Side-chain swaps in a minibinder against ribosomal protein uS9

The target was the bacterial small ribosomal subunit protein uS9: MEAVGRRKTSIARVRLFAGKTTTVSINEKPLAKYFPTKELQDIVVEPLKELKLSEHFGISVKVKGGGAHSQAEAIRHGLARTLVAYDITWRKSLKHAGFLKRDPRAKERRKFGLKKARKAPQWSKR

The starting design was a 65-residue minibinder: DYYDPNEDVLIPVRVRLEGEQIIVEALVVIMPADEPEPLPEAQRWMREFEEEMIEIAARQAAAAQ

Modelled complex:
């Protein structure tokens, strides 16, 4: 009976800034304290690993909702977006690795700010 | 086709300076694909994060005067 609510909304605010060493803080805790499994930690920092940067960044995240895996995915996506905004030359690598693709689960919310050429779907669902 | 959300996703991203520090912020929301109404708690969290982003922008505008 209860399979539908298994995935919950996750919200992540990701802040990226240059620093002397790369640090990741999630909800005011170090990455390893917030996500105790190596799998989740790796998901969060995948965009940094993909770029193999010589620069160091401080990363501060506030995240709510969902399960740990969903939160880690939201953080990964936000981190990739902040990296592209910081230096556009990284966009190709991050896009090729798939970190800039939208989660299909969030499609409907983003359509509100898009092109007016679409009209939408608000009353015609096929 | 035309409305493929992966092509033109708008994720709020801001760039600002605090002293010599460049700070980039992004807000990401992941929702269930089955699109029923988000839980009331999730709606509240989304409003809180949106209000925080707006408040930060207002502070930056005030400081730029």
């Amino acid at each position: 009976m209860e399979a539908v609510g298994r995935r919950k909304t996750s919200i992540a605010r990701v802040r990226l800034f240059a620093g002397k060493t790369t640090t990741v803080s999630i909800n005011e805790k170090p990455l390893a304290k917030y996500f105790p499994t190596k799998e989740l930690q790796d998901i969060v920092v995948e965009p940094l690993k993909e770029l193999k940067l010589s620069e160091h960044f401080g990363i501060s995240v506030k995240v709510k909702g969902g399960g740990a895996h969903s939160q880690a995915e939201a953080i990964r996506h936000g981190l990739a977006r902040t990296l592209v905004a910081y230096d556009i030359t990284w966009r190709k690598s991050l896009k090729h690795a798939g970190f800039l693709k939208r989660d299909p689960r969030a499609k409907e919310r983003r359509k509100f700010g898009l092109k007016k050429a679409r009209k939408a779907p608000q009353w015609s669902k096929r | 086709d035309y409305y493929d959300p992966n092509e033109d996703v708008l994720i709020p991203v801001r760039v600002r300076l605090e002293g010599e520090q460049i700070i980039v912020e992004a807000l990401v929301v992941i929702m269930p694909a089955d699109e029923p109404e988000p839980l009331p708690e999730a709606q509240r969290w989304m409003r809180e994060f949106e209000e925080e982003m707006i408040e930060i922008a207002a502070r930056q505008a005030a400081a730029a005067q």

The site centred on a target strand running from Ser10 to Ala18, with a helix bearing Ala74, Thr82 and Tyr86 alongside and many arginines and lysines nearby. The binder's third strand paired with that strand through backbone hydrogen bonds from Val24, Ala26, Val28 and Ile30, while its helix lay over the target's Ile11 and Lys64. All structures and binding outcomes here were computed, not measured. Each trial altered the best binder so far, called the parent.

The first trial tested isoleucine in place of Val9, and in silico it looked like a wash. On the binder's first strand, valine had rested against the target's Arg102 and Arg110. The slightly larger isoleucine only grazed Arg102 in a shifted pose, and the parent was kept.

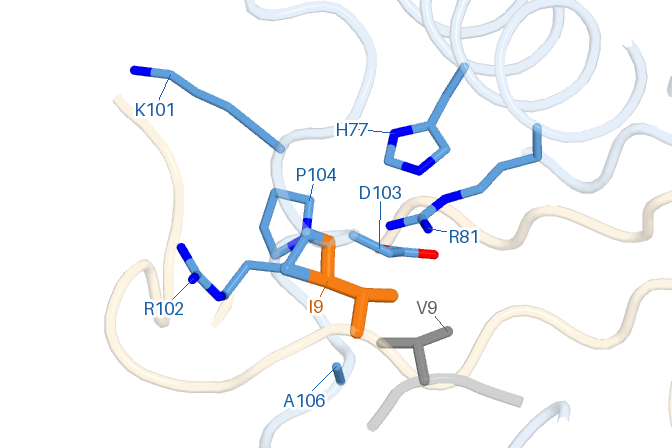
Isoleucine (orange) in place of Val9 (gray), with target residues in blue, including Arg102 and Asp103. In every panel, a dashed line is a polar contact in that particular model; some don't hold up in repeat predictions, and the text doesn't count them.

With glutamate in place of Asn6, the binder was predicted to bind as before. This loop asparagine had only brushed the target's Arg102, and glutamate found no lasting partner for its charge. Asn6 stayed.

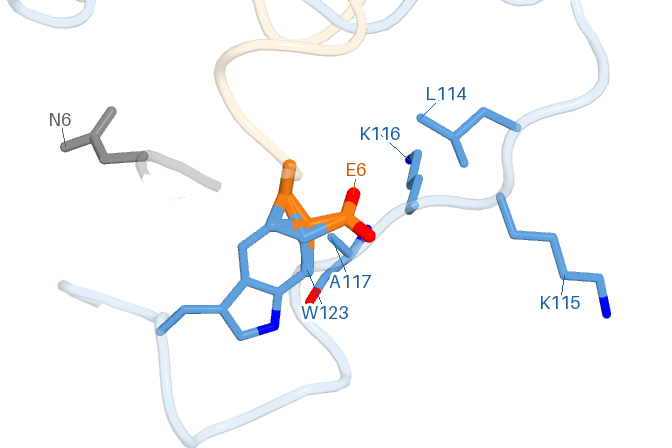
Glutamate in place of Asn6, the old binder overlaid on the new pose, with target Lys115 and Lys116.

Aspartate in place of Glu52 moved modelled binding neither up nor down, and was not kept. From the binder's helix, glutamate had formed a salt bridge with the target's Arg13, which the shorter acid lost. Either that bridge was dispensable or other contacts in the shifted pose made up for it.

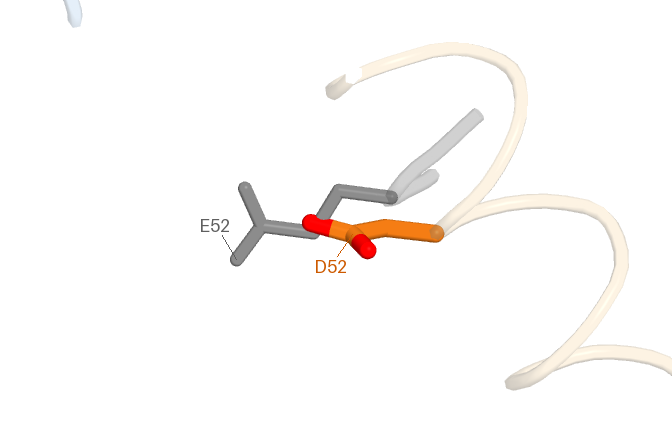
Aspartate in place of Glu52, the old binder overlaid on the new pose.

Leucine in place of Ile30 left the predicted grip no tighter or looser. The backbone bond to the target's Ser10 and the packing against its Ala74 both survived, while the side chain traded target Asp103 for Glu73. Either isomer apparently served, and isoleucine remained.

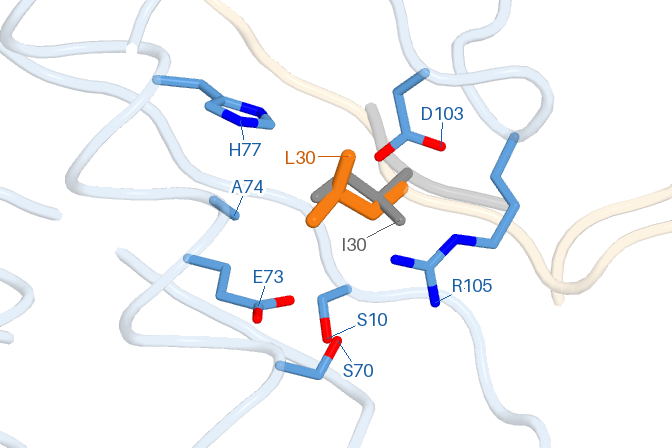
Leucine in place of Ile30, with target Ser10, Glu73, Ala74 and Asp103.

With tyrosine in place of Arg16, the computed affinity rose. On the binder's second strand, arginine had held a positive charge close to the target's Arg15. Tyrosine made only glancing contact there, so relief of repulsion is a likelier explanation than its own packing, although the pose also moved and binder Val24 met target Leu16. This variant became the parent.

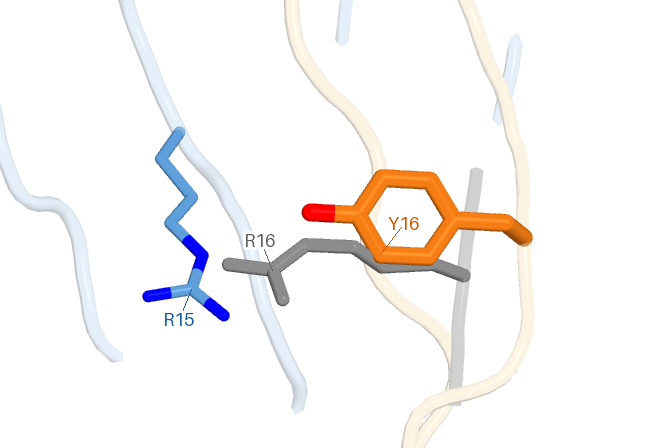
Tyrosine in place of Arg16, with target Arg15.

For glutamate in place of Met46, the predicted verdict was a loss. The helix methionine had leaned on the target's Phe112; glutamate kept that contact and added a salt bridge to its Arg109. However, binder Ile22, Val24 and Leu27 lost their packing against target Tyr86, Leu16 and Ile11, respectively. New charge pairs seemingly did not repay that cost, and methionine stayed.

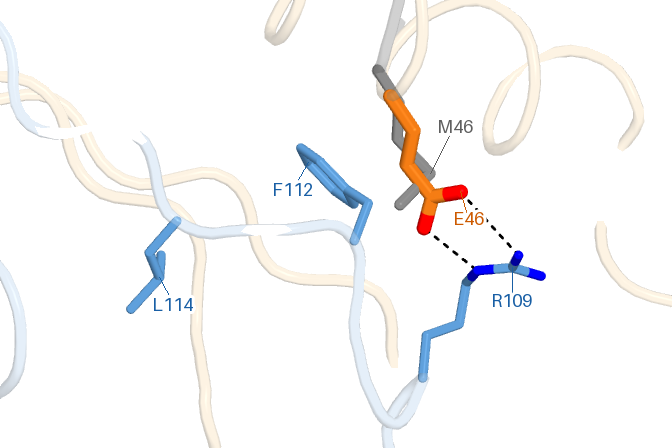
Glutamate in place of Met46, with target Arg109 and Phe112.

Proline in place of Val15 looked like a downgrade in silico and was dropped. Valine's contact with the target's Trp123 disappeared, as did that of binder Ile11 with target Arg81. Proline has no amide hydrogen to donate, so it may also have disturbed the binder's second strand.

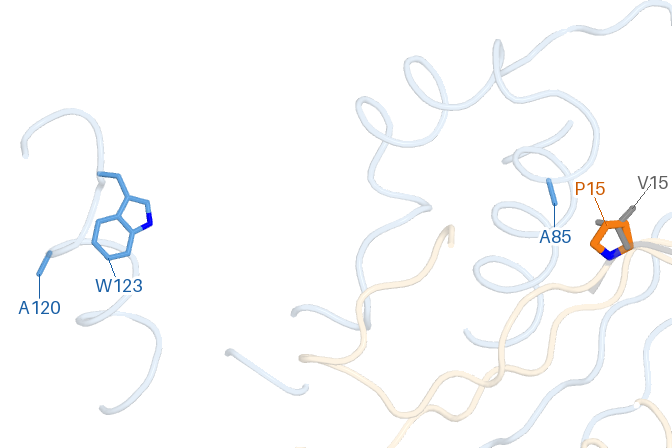
Proline in place of Val15, with target Ala85, Ala120 and Trp123.

With glycine in place of Ala42, the binder was expected to bind far more loosely. Alanine's methyl group had sat against the target's Ile11, and the variant could not be placed reliably on the target. Glycine removes that methyl and tends to destabilize helices, either of which could have mattered. Alanine was retained.

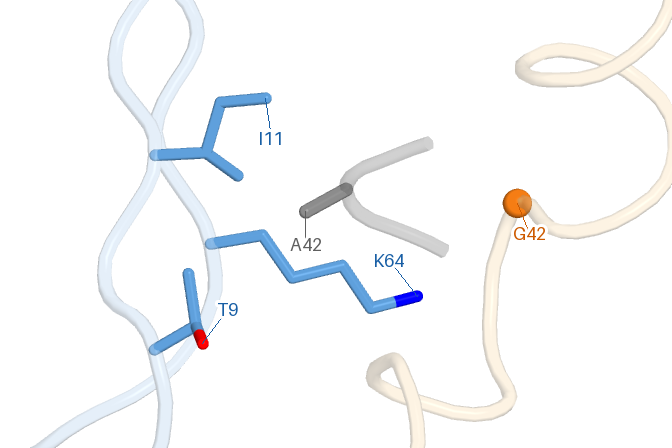
Glycine in place of Ala42, overlaid on the parent's pose, with target Thr9, Ile11 and Lys64.

Arginine in place of Asp8, together with tyrosine in place of Leu10, moved modelled binding upward. Both original first-strand residues had made only marginal contact. Arginine lay against the target's Arg105 despite their like charges, and tyrosine skimmed its Glu108. In the altered pose, binder Asp4 and Glu7 gained salt bridges to target Arg7, which may have helped. Neither swap could be credited alone, and both were carried forward.

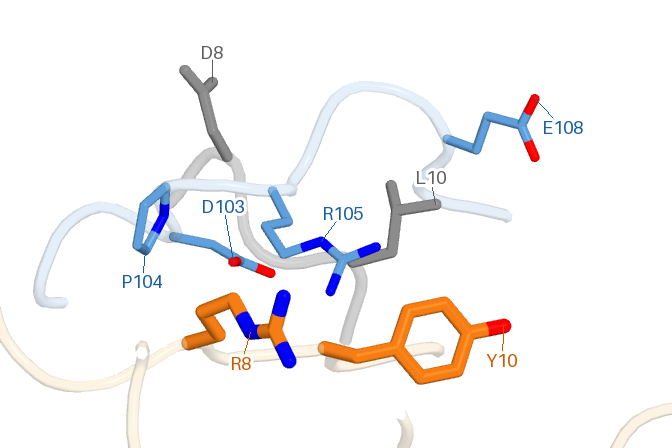
Arginine and tyrosine in place of Asp8 and Leu10, the old binder overlaid on the new pose, with target Arg105 and Glu108.

Leucine in place of Glu52 gave a looser predicted grip and was set aside. The salt bridge to the target's Arg13 vanished, as did the one between binder Asp4 and target Arg7. Aspartate had lost the Arg13 bridge without penalty in an earlier parent, so acidic or polar character here may have mattered more than the bridge itself.

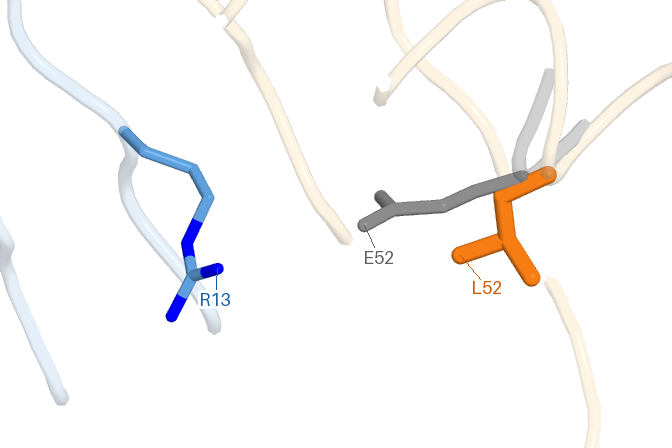
Leucine in place of Glu52, with target Arg13.

With glutamate in place of Pro12 and tyrosine in place of Ala64, the computed affinity held steady. The loop proline had grazed the target's Arg110, and glutamate merely brushed its Arg109, Lys111 and Phe112 without forming a salt bridge. Binder position 64, at the end of the helix, had no stable contact either way. Neither swap was kept.

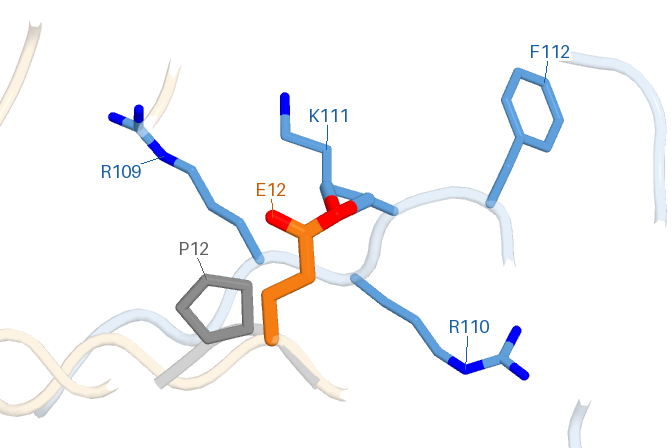
Glutamate in place of Pro12, with target Arg109 through Phe112.

Lysine in place of Arg8 drew a neutral verdict from the model. It kept the positive charge but gave up the contact with the target's Arg105, suggesting that this contact was not essential to the earlier paired gain. Arginine stayed.

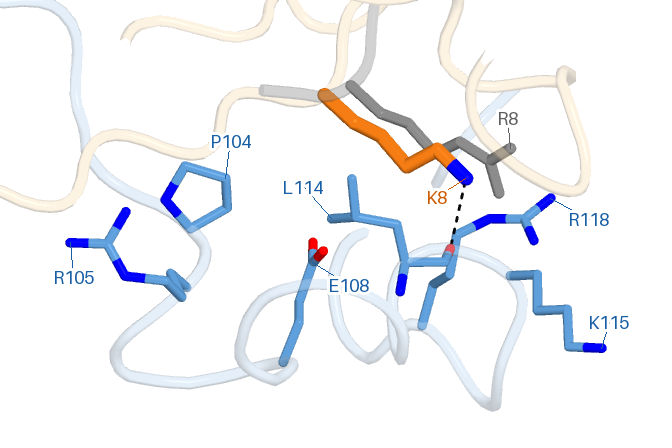
Lysine in place of Arg8, with target Pro104, Arg105 and Glu108.

Checked in silico, methionine in place of Ala26 looked like a severe downgrade. The backbone bond to the target's Val14 persisted, and the long side chain reached Gly78, Arg81 and Thr82 on the target helix. Meanwhile binder Val24 and Val28 lost their packing against target Leu16 and Ala74. Methionine may have fitted awkwardly in the middle of the paired strand, and it was rejected.

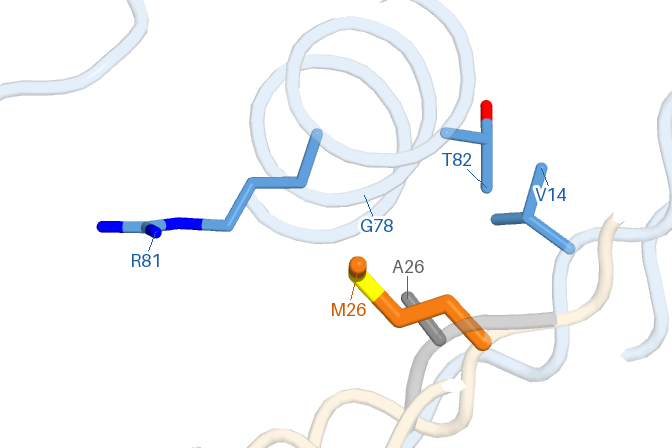
Methionine in place of Ala26, with target Val14, Gly78, Arg81 and Thr82.

With serine in place of Asp1, binding was expected to stay much the same. The terminal aspartate had scarcely reached the target's Gly98, and serine made no persistent contact. Binder Asp4 and Glu7 lost their bridges to target Arg7 at no evident cost, which argues against those being essential either. The parent was unchanged.

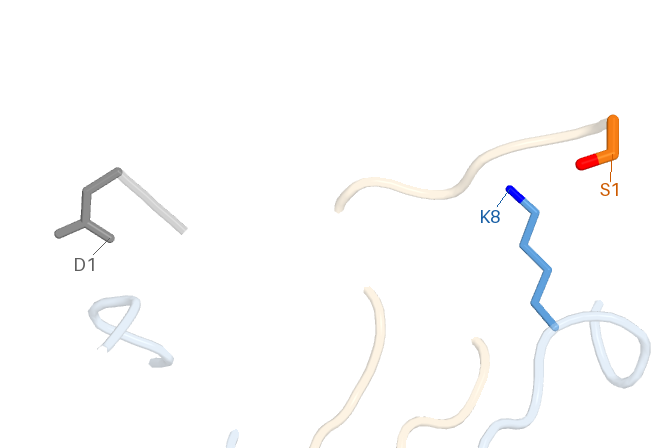
Serine in place of Asp1, the old binder overlaid on the new pose, with target Lys8.

Proline in place of Arg14 sent modelled binding sharply downward and left no trustworthy bound arrangement. Arginine had sat near the like-charged Arg13 of the target, but any relief from removing it was probably outweighed by putting proline into the second strand, much as at position 15. Arginine was kept.

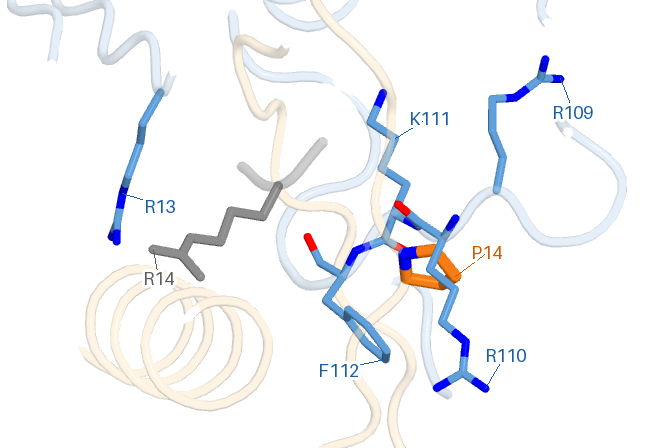
Proline in place of Arg14, overlaid on the parent's pose, with target Arg13 and Phe112.

Serine in place of Met53 tightened the predicted grip, and this variant became the parent. The helix methionine had touched the target's Phe112, whereas the small polar serine had no regular partner. Nothing else changed appreciably, so the contacts do not explain the gain.

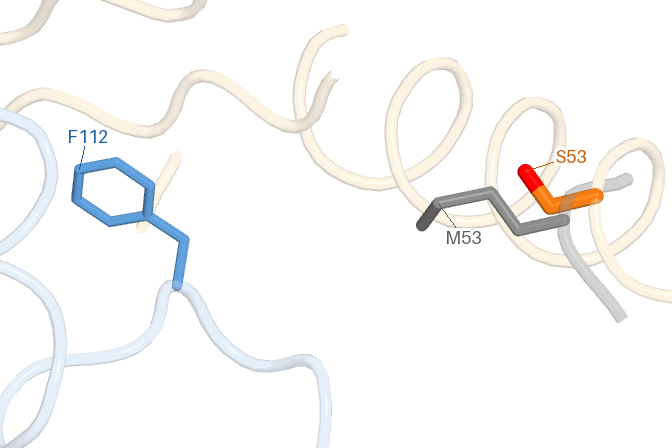
Serine in place of Met53, with target Phe112.

With asparagine in place of Leu39, the computed affinity rose. In the loop before the binder's helix, leucine had packed against the target's Thr9, which asparagine only grazed after the pose adjusted. A polar residue may have suited this loop better, though the contacts leave the cause open. The swap was carried forward.

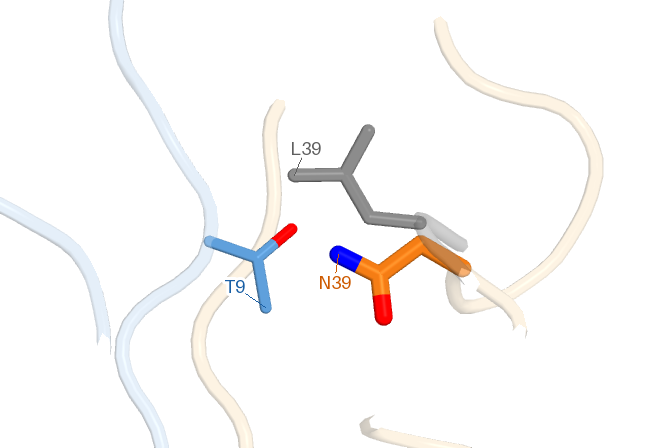
Asparagine in place of Leu39, with target Thr9.

For phenylalanine in place of Val9 with valine in place of Glu41, the predicted verdict was neutral. The aromatic ring kept the contact with the target's Lys101 and added its His77 and Asp103. On the binder's helix, valine still lay against target Ile11 and Lys64 but could not keep the salt bridge to that lysine. The effects may have cancelled or both been small, and neither swap was adopted.

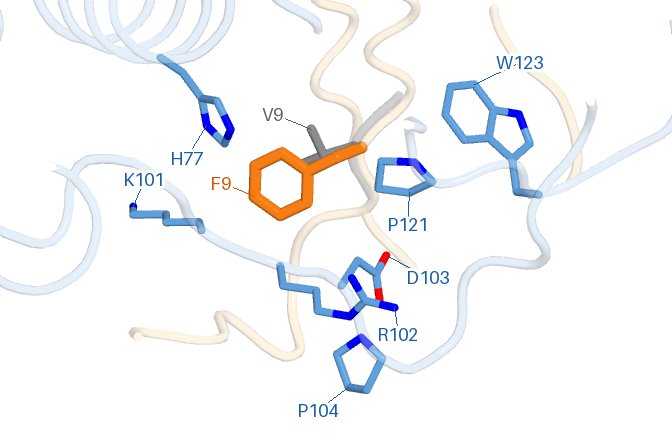
Phenylalanine in place of Val9, with target His77, Lys101 and Asp103.

Isoleucine in place of Ala26 looked like a wash in silico, so alanine stayed. It reached the same target helix residues as methionine had and cost the same packing at binder Val24 and Val28, so those losses alone cannot explain methionine's penalty. Isoleucine also packed against target Val14, and its branched shape suits strands, which may account for the difference, although the parents differed too.

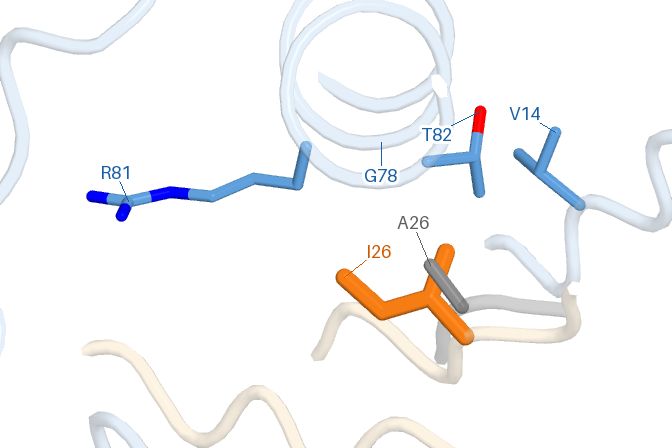
Isoleucine in place of Ala26, with target Val14, Gly78, Arg81 and Thr82.

The best design carried Arg8, Tyr10, Tyr16, Asn39 and Ser53, and was predicted to bind far better than the start: DYYDPNERVYIPVRVYLEGEQIIVEALVVIMPADEPEPNPEAQRWMREFEEESIEIAARQAAAAQ

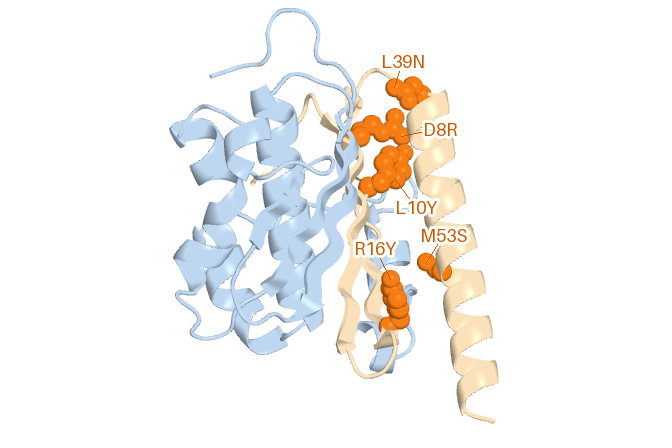
The final complex, target pale blue and binder pale orange, with side chains that differ from the start as orange spheres.

Overall, the predictions favored a binder that paired Val24, Ala26, Val28 and Ile30 with the target's Leu16, Val14, Ala12 and Ser10. Aliphatic side chains at binder positions 22, 24, 28 and 30 met the target helix, while alanine sufficed at 26. On the binder's helix, Glu41, Ala42 and the broad ring of Trp45 covered target Ile11. Acids at binder positions 18, 25 and 52 answered the target's Arg13 and Arg15, and neutral tyrosine was preferred to arginine at 16. Small polar residues were favored at 39 and 53, as was the combination of Arg8 and Tyr10, with lysine serving equally at 8.

The predictions argued against proline in the second strand, glycine at 42, methionine at 26, glutamate at 46 and leucine at 52. Even against so basic a target, extra salt bridges did not reliably improve modelled binding, and preserving the binder's strands and helix appeared to matter more.